The starting design was a nanobody against a DUF2200 domain-containing protein from Lacticaseibacillus.

Target sequence: MTKSVGEMKMASIYALYLNKVRRKGRSQAELNAVLGWLTGWPEEELAALPETLTVAHFCDQAKWTTHADQISGMICGVRVEKVTDPLMRRVREMDKVVDELAKGRPIAKIIRSGQPN

Starting nanobody: QVQLQESGGGLVQAGGSLRLSCAASGRTDSIDTMGWFRQAPGTEREFVAAIITIDDESYYADSVKGRFTISIDKAKNTVYLQMNSLKPEDTAVYYCAAGDGPIFSGPADYWGQGTQVTVSS

Folding the sequences together gives this model.
């Protein structure tokens, strides 16, 4: 059967994120810290996502950081405020922070808790 | 280091079919996901379909589910998009995309130059 993005297994997406960051020398603990901050999911749950959990359900259960819009404003020249599909906005936010981690950005710069100096 | 070359675009009447191809070359050893995006004039580039190369799982935008099928020939590093029951709103430049992680939200590592698909009514 054909599947939408929201119907994808979150465990499969997580595995792709992990492969990506490990190829760049970053650890699973660092990935879990960044995703945990962004999504509010506990790090131990990120490490053991059920095969039945969809991307849509993961995002729906997430407690997204209040700073998430600062992340998405910098992705591929597409502004988050123009994304009409809320699920795809959240996927874009996750993809962006994982890309920043893979490109060597210090976790302190990825985790946005206020305006940088 | 990865080059993507699309082919198969063209003009087709509504209800018709078209098959796009995208051949990847260069250093493809880290490519986890390949897929297709499209962009009509005055709109943002939008996700169409993607396939995860390790397990061949494929995923589609709601607007194309049931009409489009993505497949891959791993020996040729080539992904295909079979487009059936085409509608005028499918008219766009179709871009092949690839990345070493998921590409479904638009930030892919590699992009092709695009191939025009035009569906006339």
């Amino acid at each position: 059967m054909t599947k939408s993005v929201g119907e994808m297994k979150m465990a499969s997406i997580y595995a792709l994120y992990l492969n990506k960051v490990r190829r760049k020398g970053r650890s699973q603990a660092e990935l879990n810290a960044v995703l945990g901050w962004l999504t509010g999911w506990p790090e131990e749950e990120l490490a053991a996502l059920p095969e039945t959990l969809t991307v849509a359900h993961f995002c729906d259960q997430a407690k997204w950081t209040t700073h998430a819009d600062q992340i998405s404003g910098m992705i591929c020249g597409v502004r988050v405020e123009k994304v009409t599909d809320p699920l795809m906005r959240r996927v874009r936010e996750m993809d962006k922070v994982v890309d920043e981690l893979a490109k060597g950005r210090p976790i302190a710069k990825i985790i946005r808790s206020g305006q940088p100096n | 280091q990865v080059q993507l070359q699309e082919s198969g675009g063209g003009l087709v009447q509504a209800g018709g079919s078209l098959r796009l191809s995208c051949a990847a070359s260069g250093r493809t050893d880290s490519i986890d996901t390949m897929g297709w995006f499209r962009q009509a004039p005055g709109t943002e580039r939008e996700f169409v379909a993607a396939i995860i190369t390790i397990d061949d799982e494929s995923y589609y935008a709601d607007s194309v589910k049931g009409r489009f099928t993505i497949s891959i020939d791993k020996a040729k590093n080539t992904v295909y998009l079979q487009m059936n029951s085409l509608k005028p709103e499918d008219t766009a430049v179709y871009y092949c995309a690839a990345g070493d992680g998921p590409i479904f939200s638009g930030p892919a590592d590699y992009w092709g130059q695009g191939t025009q698909v035009t569906v006339s009514s």

Residues are numbered sequentially along each chain, without an antibody numbering scheme. All structures and binding changes described here were computed, not measured in the laboratory.

The nanobody lay along the target's N-terminal segment and the helix that follows it. Its D32, E57 and D100 formed salt bridges with target R23, K9 and K20, respectively, while its Y59 and Y60 lined the target's N-terminus. CDR3 laid P102 and F104 against a hydrophobic surface around target I13 and reached on to target C76 and R92. Each variant was compared with the template, the best design up to that point.

## Variant 1: I52L, D100R

Predicted affinity fell with I52L and D100R. The variant could not be placed reliably, leaving only the old contacts as a guide. Binder I52 had rested on target L16, and binder D100 had paired with target K20. Arginine removed that pairing and may have been repelled by the lysine.

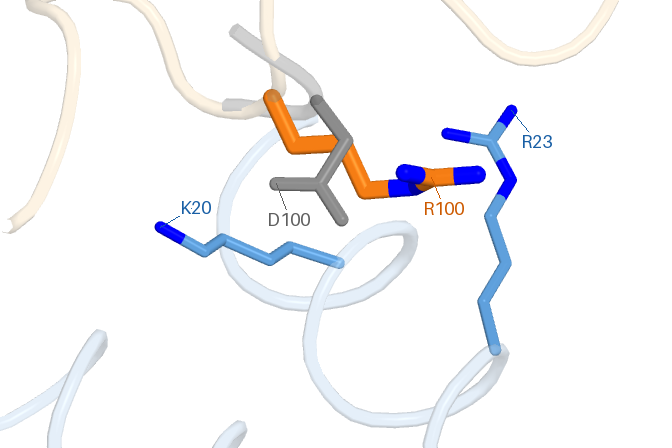
D100R beside target K20 and R23, with the old side chain gray, the new one orange and target residues blue. In every panel, a dashed line is a polar contact in that particular model; the text counts only contacts that most of the models share.

## Variant 2: E57D, F104V, S105L, P107R

The combination E57D, F104V, S105L and P107R was computed to be unfavorable, and its binding mode was uncertain. It shortened the acid paired with target K9, altered the side chains facing target I13 and V91, and introduced a charge where proline had met target I75 and C76. No single cause could be separated.

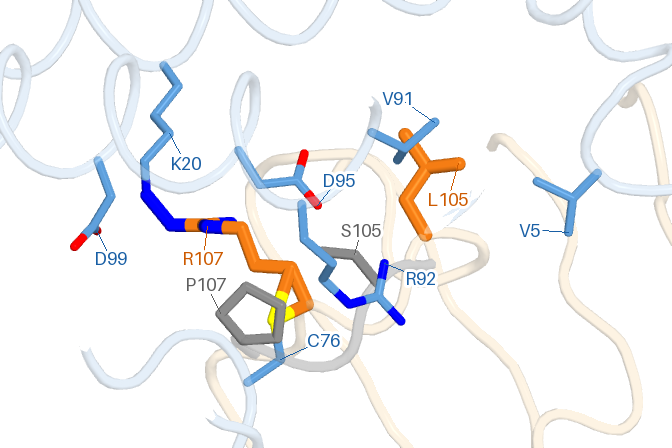
P107R and S105L with target C76, V91, R92 and D95.

## Variant 3: I52R, Y59K, P102N, S105N

With I52R, Y59K, P102N and S105N, predicted binding was much weaker. No dependable complex emerged. Binder I52 had covered target L16, binder Y59 target M8, and binder P102 target I13, L16 and Y17. Making all three charged or polar at once probably sacrificed too much hydrophobic contact.

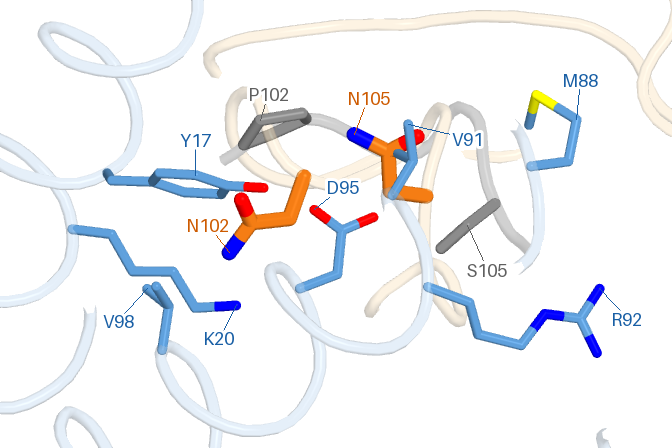
P102N and S105N, laid onto the template's pose, near target Y17, V91 and R92.

## Variant 4: S58A, F104W

S58A with F104W was predicted to diminish binding, and the model settled on no clear placement. Binder S58 had only grazed target K3, whereas binder F104 had nestled among target V5, M8 and I13. The larger indole may not have fitted there.

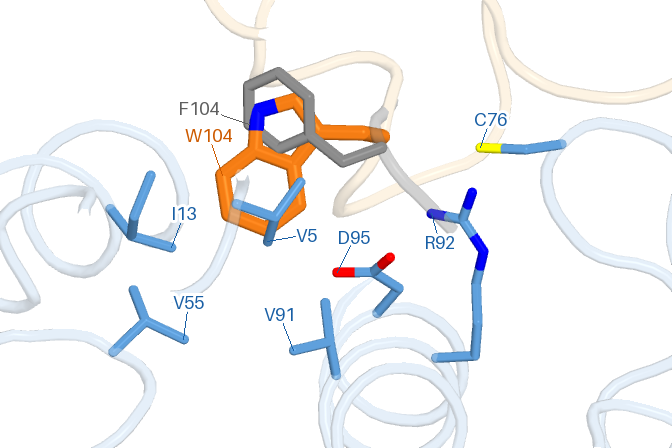
F104W with target V5, I13, V91 and R92.

## Variant 5: I52N, T53L, F104V, D109N

Predicted affinity rose with I52N, T53L, F104V and D109N, and this variant became the template. Binder N52 stayed against target L16, L53 made no lasting contact, and N109 brushed target C76. The smaller V104 gave up the phenylalanine's hydrophobic contacts. Elsewhere, binder I54 reached target L16 and binder D55 gained a hydrogen bond to target S12, which may explain the improvement. F104V had also appeared in variant 2, so its own effect remained unclear.

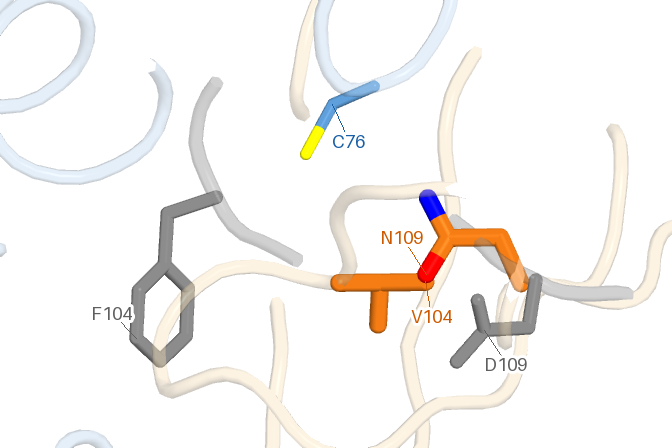
F104V and D109N near target C76, with the old binder laid onto the new pose.

## Variant 6: E57Y, D100W

E57Y and D100W together were predicted to be severely damaging. The resulting complex was poorly defined. In the template, binder E57 now paired with target K3, and binder D100 still paired with target K20. Aromatic rings cannot form these salt bridges, a likely reason for the drop.

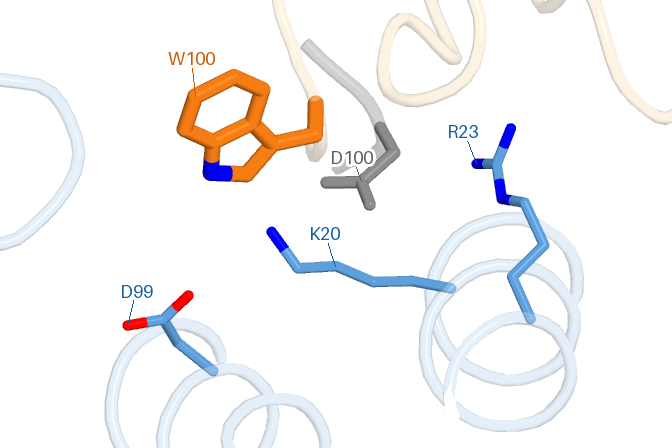
D100W with target K20, R23 and D99.

## Variant 7: D29G, S30E, I54F, S58G

Predicted binding was weaker with D29G, S30E, I54F and S58G. Binder F54 kept its contact with target L16, and G58 still skimmed target K3. However, binder G29 and E30 largely let go of target R23, losing the backbone hydrogen bond at position 30. Binder D32 also left target L16, and D55 lost its bond to target S12, suggesting that both CDR1 and CDR2 had loosened.

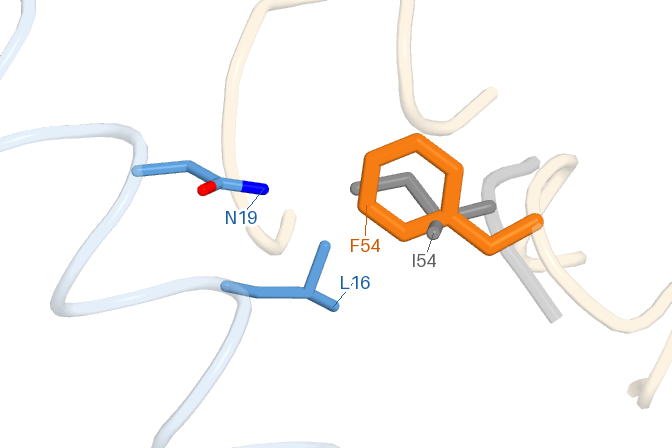
I54F beside target L16 and N19.

## Variant 8: T33K, I54W

Predicted affinity fell sharply with T33K and I54W, and no trustworthy structure was obtained. Binder T33 had been close to target L16 and binder I54 directly against it. A long cation and a bulky ring may have crowded this leucine.

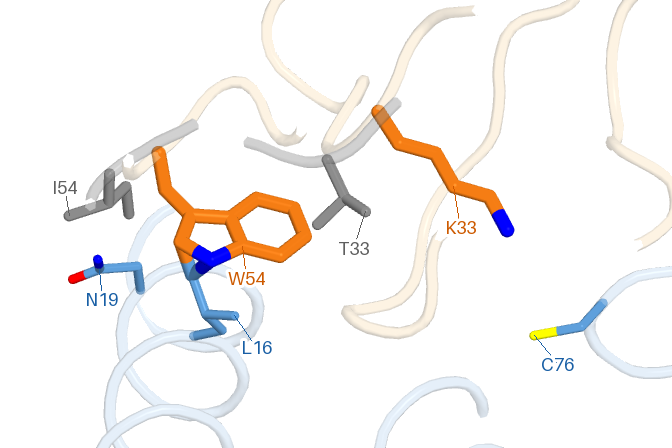
I54W and T33K with target L16, N19 and C76.

## Variant 9: S58P, G101S

S58P with G101S was predicted to be tolerated, with essentially unchanged binding, although the nanobody docked differently. Binder P58 lost a marginal contact with target K3. Binder position 101, formerly near target L16 and K20, now met target C76 and hydrogen-bonded to target D95. The new contacts brought no net gain, and the template was retained.

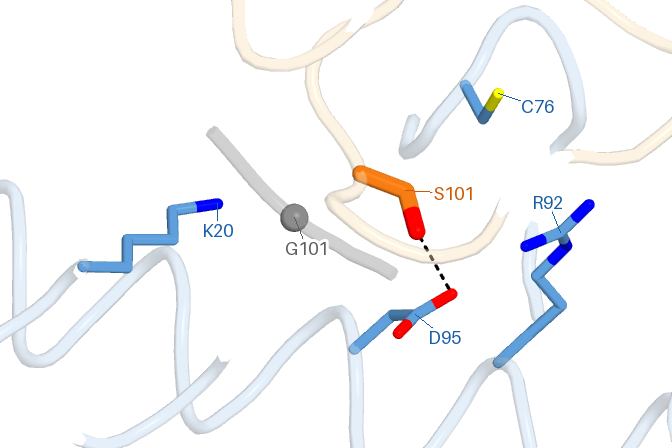
G101S with target K20, C76, R92 and D95.

## Variant 10: D32E, Y59K

D32E and Y59K were computed to be highly unfavorable, leaving the orientation unresolved. Binder D32 had both touched target L16 and paired with target R23, a geometry that the longer glutamate might not reproduce. Lysine at binder position 59 removed a ring from target V5 and M8, and had also been part of the much weaker prediction for variant 3.

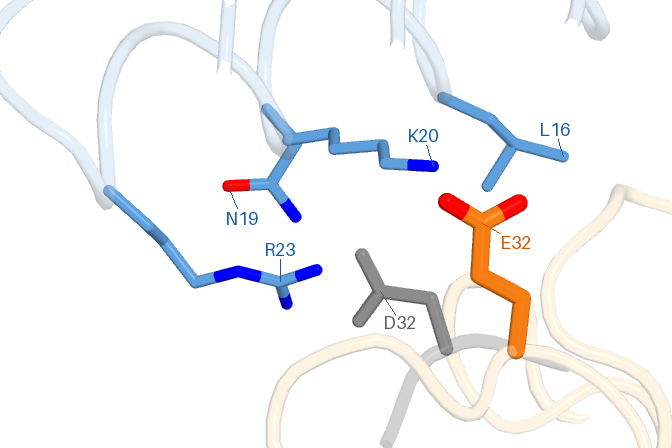
D32E with target L16, N19, K20 and R23.

## Variant 11: S30D, S105F

S30D with S105F was predicted to boost binding, and both were carried forward. The nanobody shifted. Binder D30 stayed against target R23 but lost the backbone hydrogen bond. Binder S105 had lain by target K20, I75 and D95, whereas F105 settled among target V5, I13 and V91, with a backbone hydrogen bond to target R92. Its ring plausibly replaced some of the hydrophobic contact once made by binder F104.

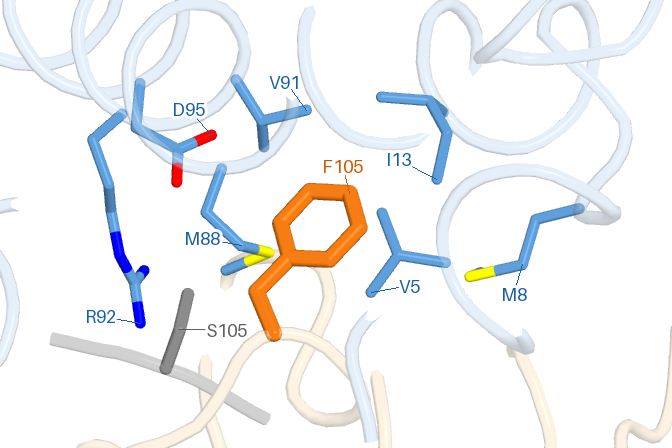
S105F with target V5, I13, V91 and R92, the old binder laid onto the new pose.

## Variant 12: I54R, E57D

I54R and E57D lowered predicted affinity. Binder I54 had leaned on target N19, but arginine brought a positive charge close to target R23, probably causing repulsion. The shorter binder D57 exchanged target K9 for K3 as its partner. As the complex shifted, binder N52 and D55 lost contacts with target S12, and a new salt bridge from binder D30 to target R23 apparently did not compensate.

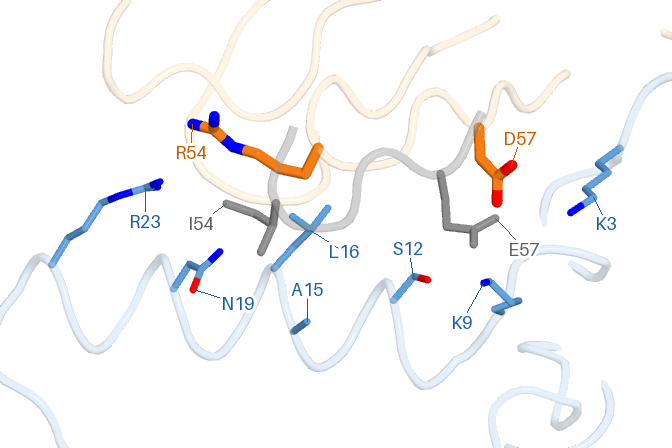
I54R and E57D with target K3, K9, N19 and R23.

## Variant 13: F105S, P107L

Predicted binding was much stronger with F105S and P107L, making this the new template. The restored binder S105 gave up the ring's contacts but kept the backbone hydrogen bond to target R92 and added a hydrogen bond to target D95. Binder P107 had touched target C76 and V78, whereas L107 extended across target I75, D95 and D99. In the shifted complex, framework residues E44 and R45 took over target V78 and C76, and binder D32 returned to target L16. This broader footprint may account for the gain.

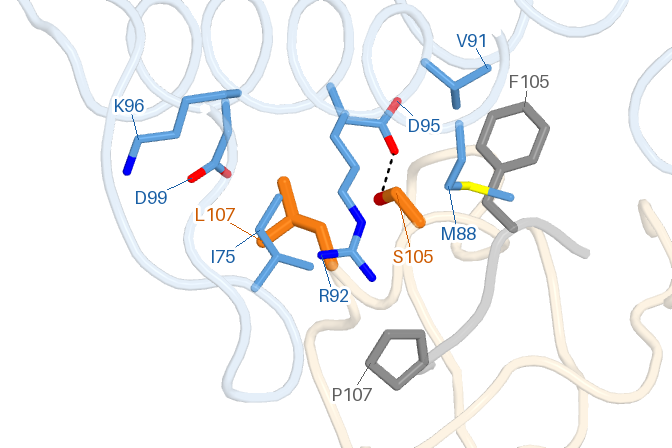
F105S and P107L with target I75, R92, D95 and D99.

## Variant 14: T33S, I54V

T33S with I54V left predicted affinity about the same, so neither was kept. Binder S33 remained at the edge of target L16, and V54 engaged that leucine more fully than isoleucine had. At target R23, a contact from binder D30 replaced a backbone hydrogen bond from binder D29. These small exchanges seemed to balance.

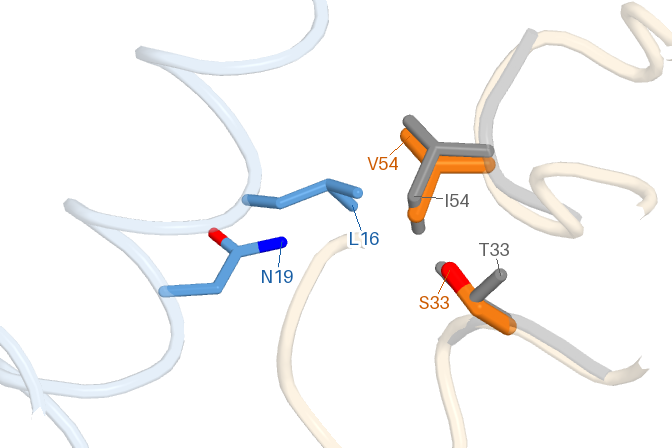
I54V and T33S beside target L16 and N19.

## Variant 15: D29Q, D55A, Y59H, G106A

D29Q, D55A, Y59H and G106A were predicted to diminish binding greatly. Binder Q29 lost the backbone hydrogen bond to target R23, and A55 could not hydrogen-bond to target S12 as aspartate had. Binder H59 kept target M8 but traded K3 for S4 and E7, while binder A106 drifted from target I75 and C76. The nanobody moved and lost its framework contacts with target C76 and V78. Together, these losses probably outweighed the new contacts.

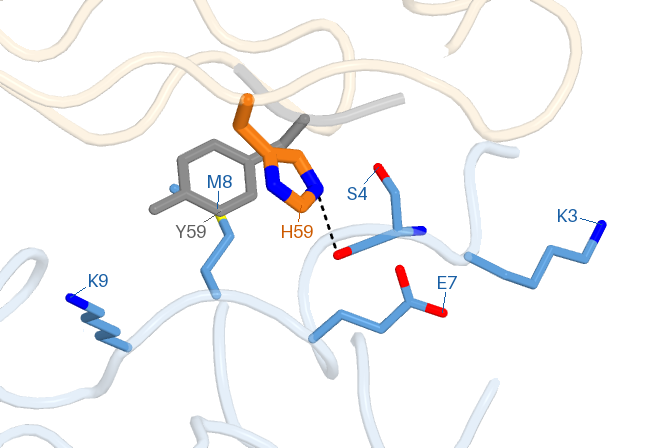
Y59H with target K3, S4, E7 and M8.

## Variant 16: D55P, S58L

The pair D55P and S58L was computed to be strongly unfavorable. Binder P55 touched target S12 without a hydrogen bond, and binder L58 lost a faint contact with target K3. Again the nanobody shifted, releasing target C76 and V78 from its framework. The resemblance to variant 15 suggested that binder D55 helped hold the orientation, although it was never changed alone.

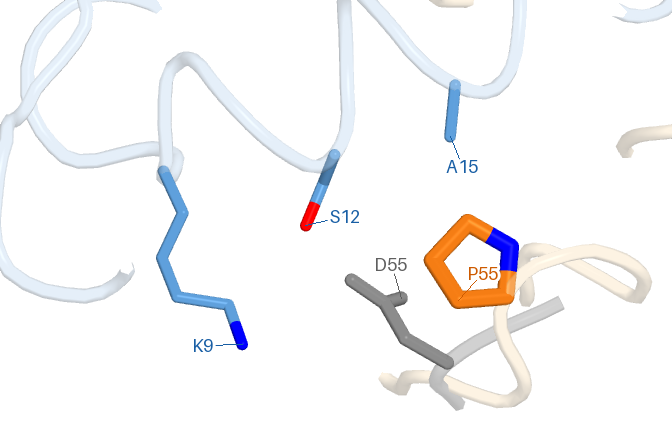
D55P with target K9, S12 and A15.

## The resulting design

Variant 13 was the best design overall. It differed from the start by S30D, I52N, T53L, F104V, P107L and D109N, and had a confidently modelled interface and much stronger predicted binding.

Final nanobody: QVQLQESGGGLVQAGGSLRLSCAASGRTDDIDTMGWFRQAPGTEREFVAAINLIDDESYYADSVKGRFTISIDKAKNTVYLQMNSLKPEDTAVYYCAAGDGPIVSGLANYWGQGTQVTVSS

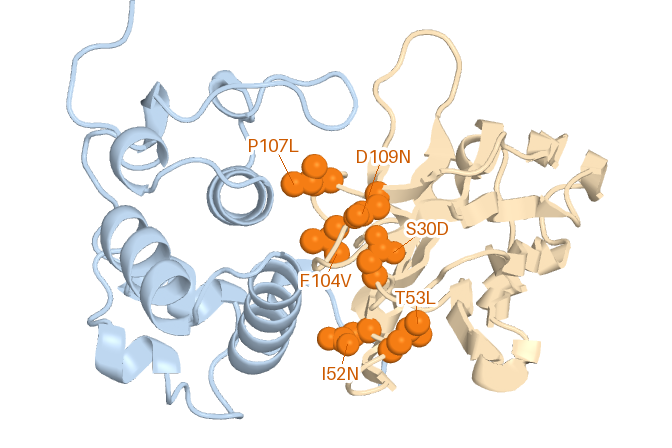
The final complex, with the target pale blue, the binder pale orange and side chains that differ from the start as orange spheres.

Because mutations always came in groups, preferences at single positions were inferences. The predictions favored acids facing the target's basic residues: binder D32 at target R23, D100 at K20, and E57 at K3 or K9. They also favored binder D55 as a hydrogen-bond partner for target S12. Nonpolar contact came from binder Y59 and V104 on target M8, and binder P102 on target I13, L16 and Y17. The best prediction combined a small, polar binder S105 at target R92 and D95 with an aliphatic L107 at target I75, while the framework held the target's N-terminus, C76 and V78.

The predictions disfavored variants that put positive charge near target K20 or R23, added bulky rings at binder positions 54, 100 or 104, or replaced binder D55 or Y59.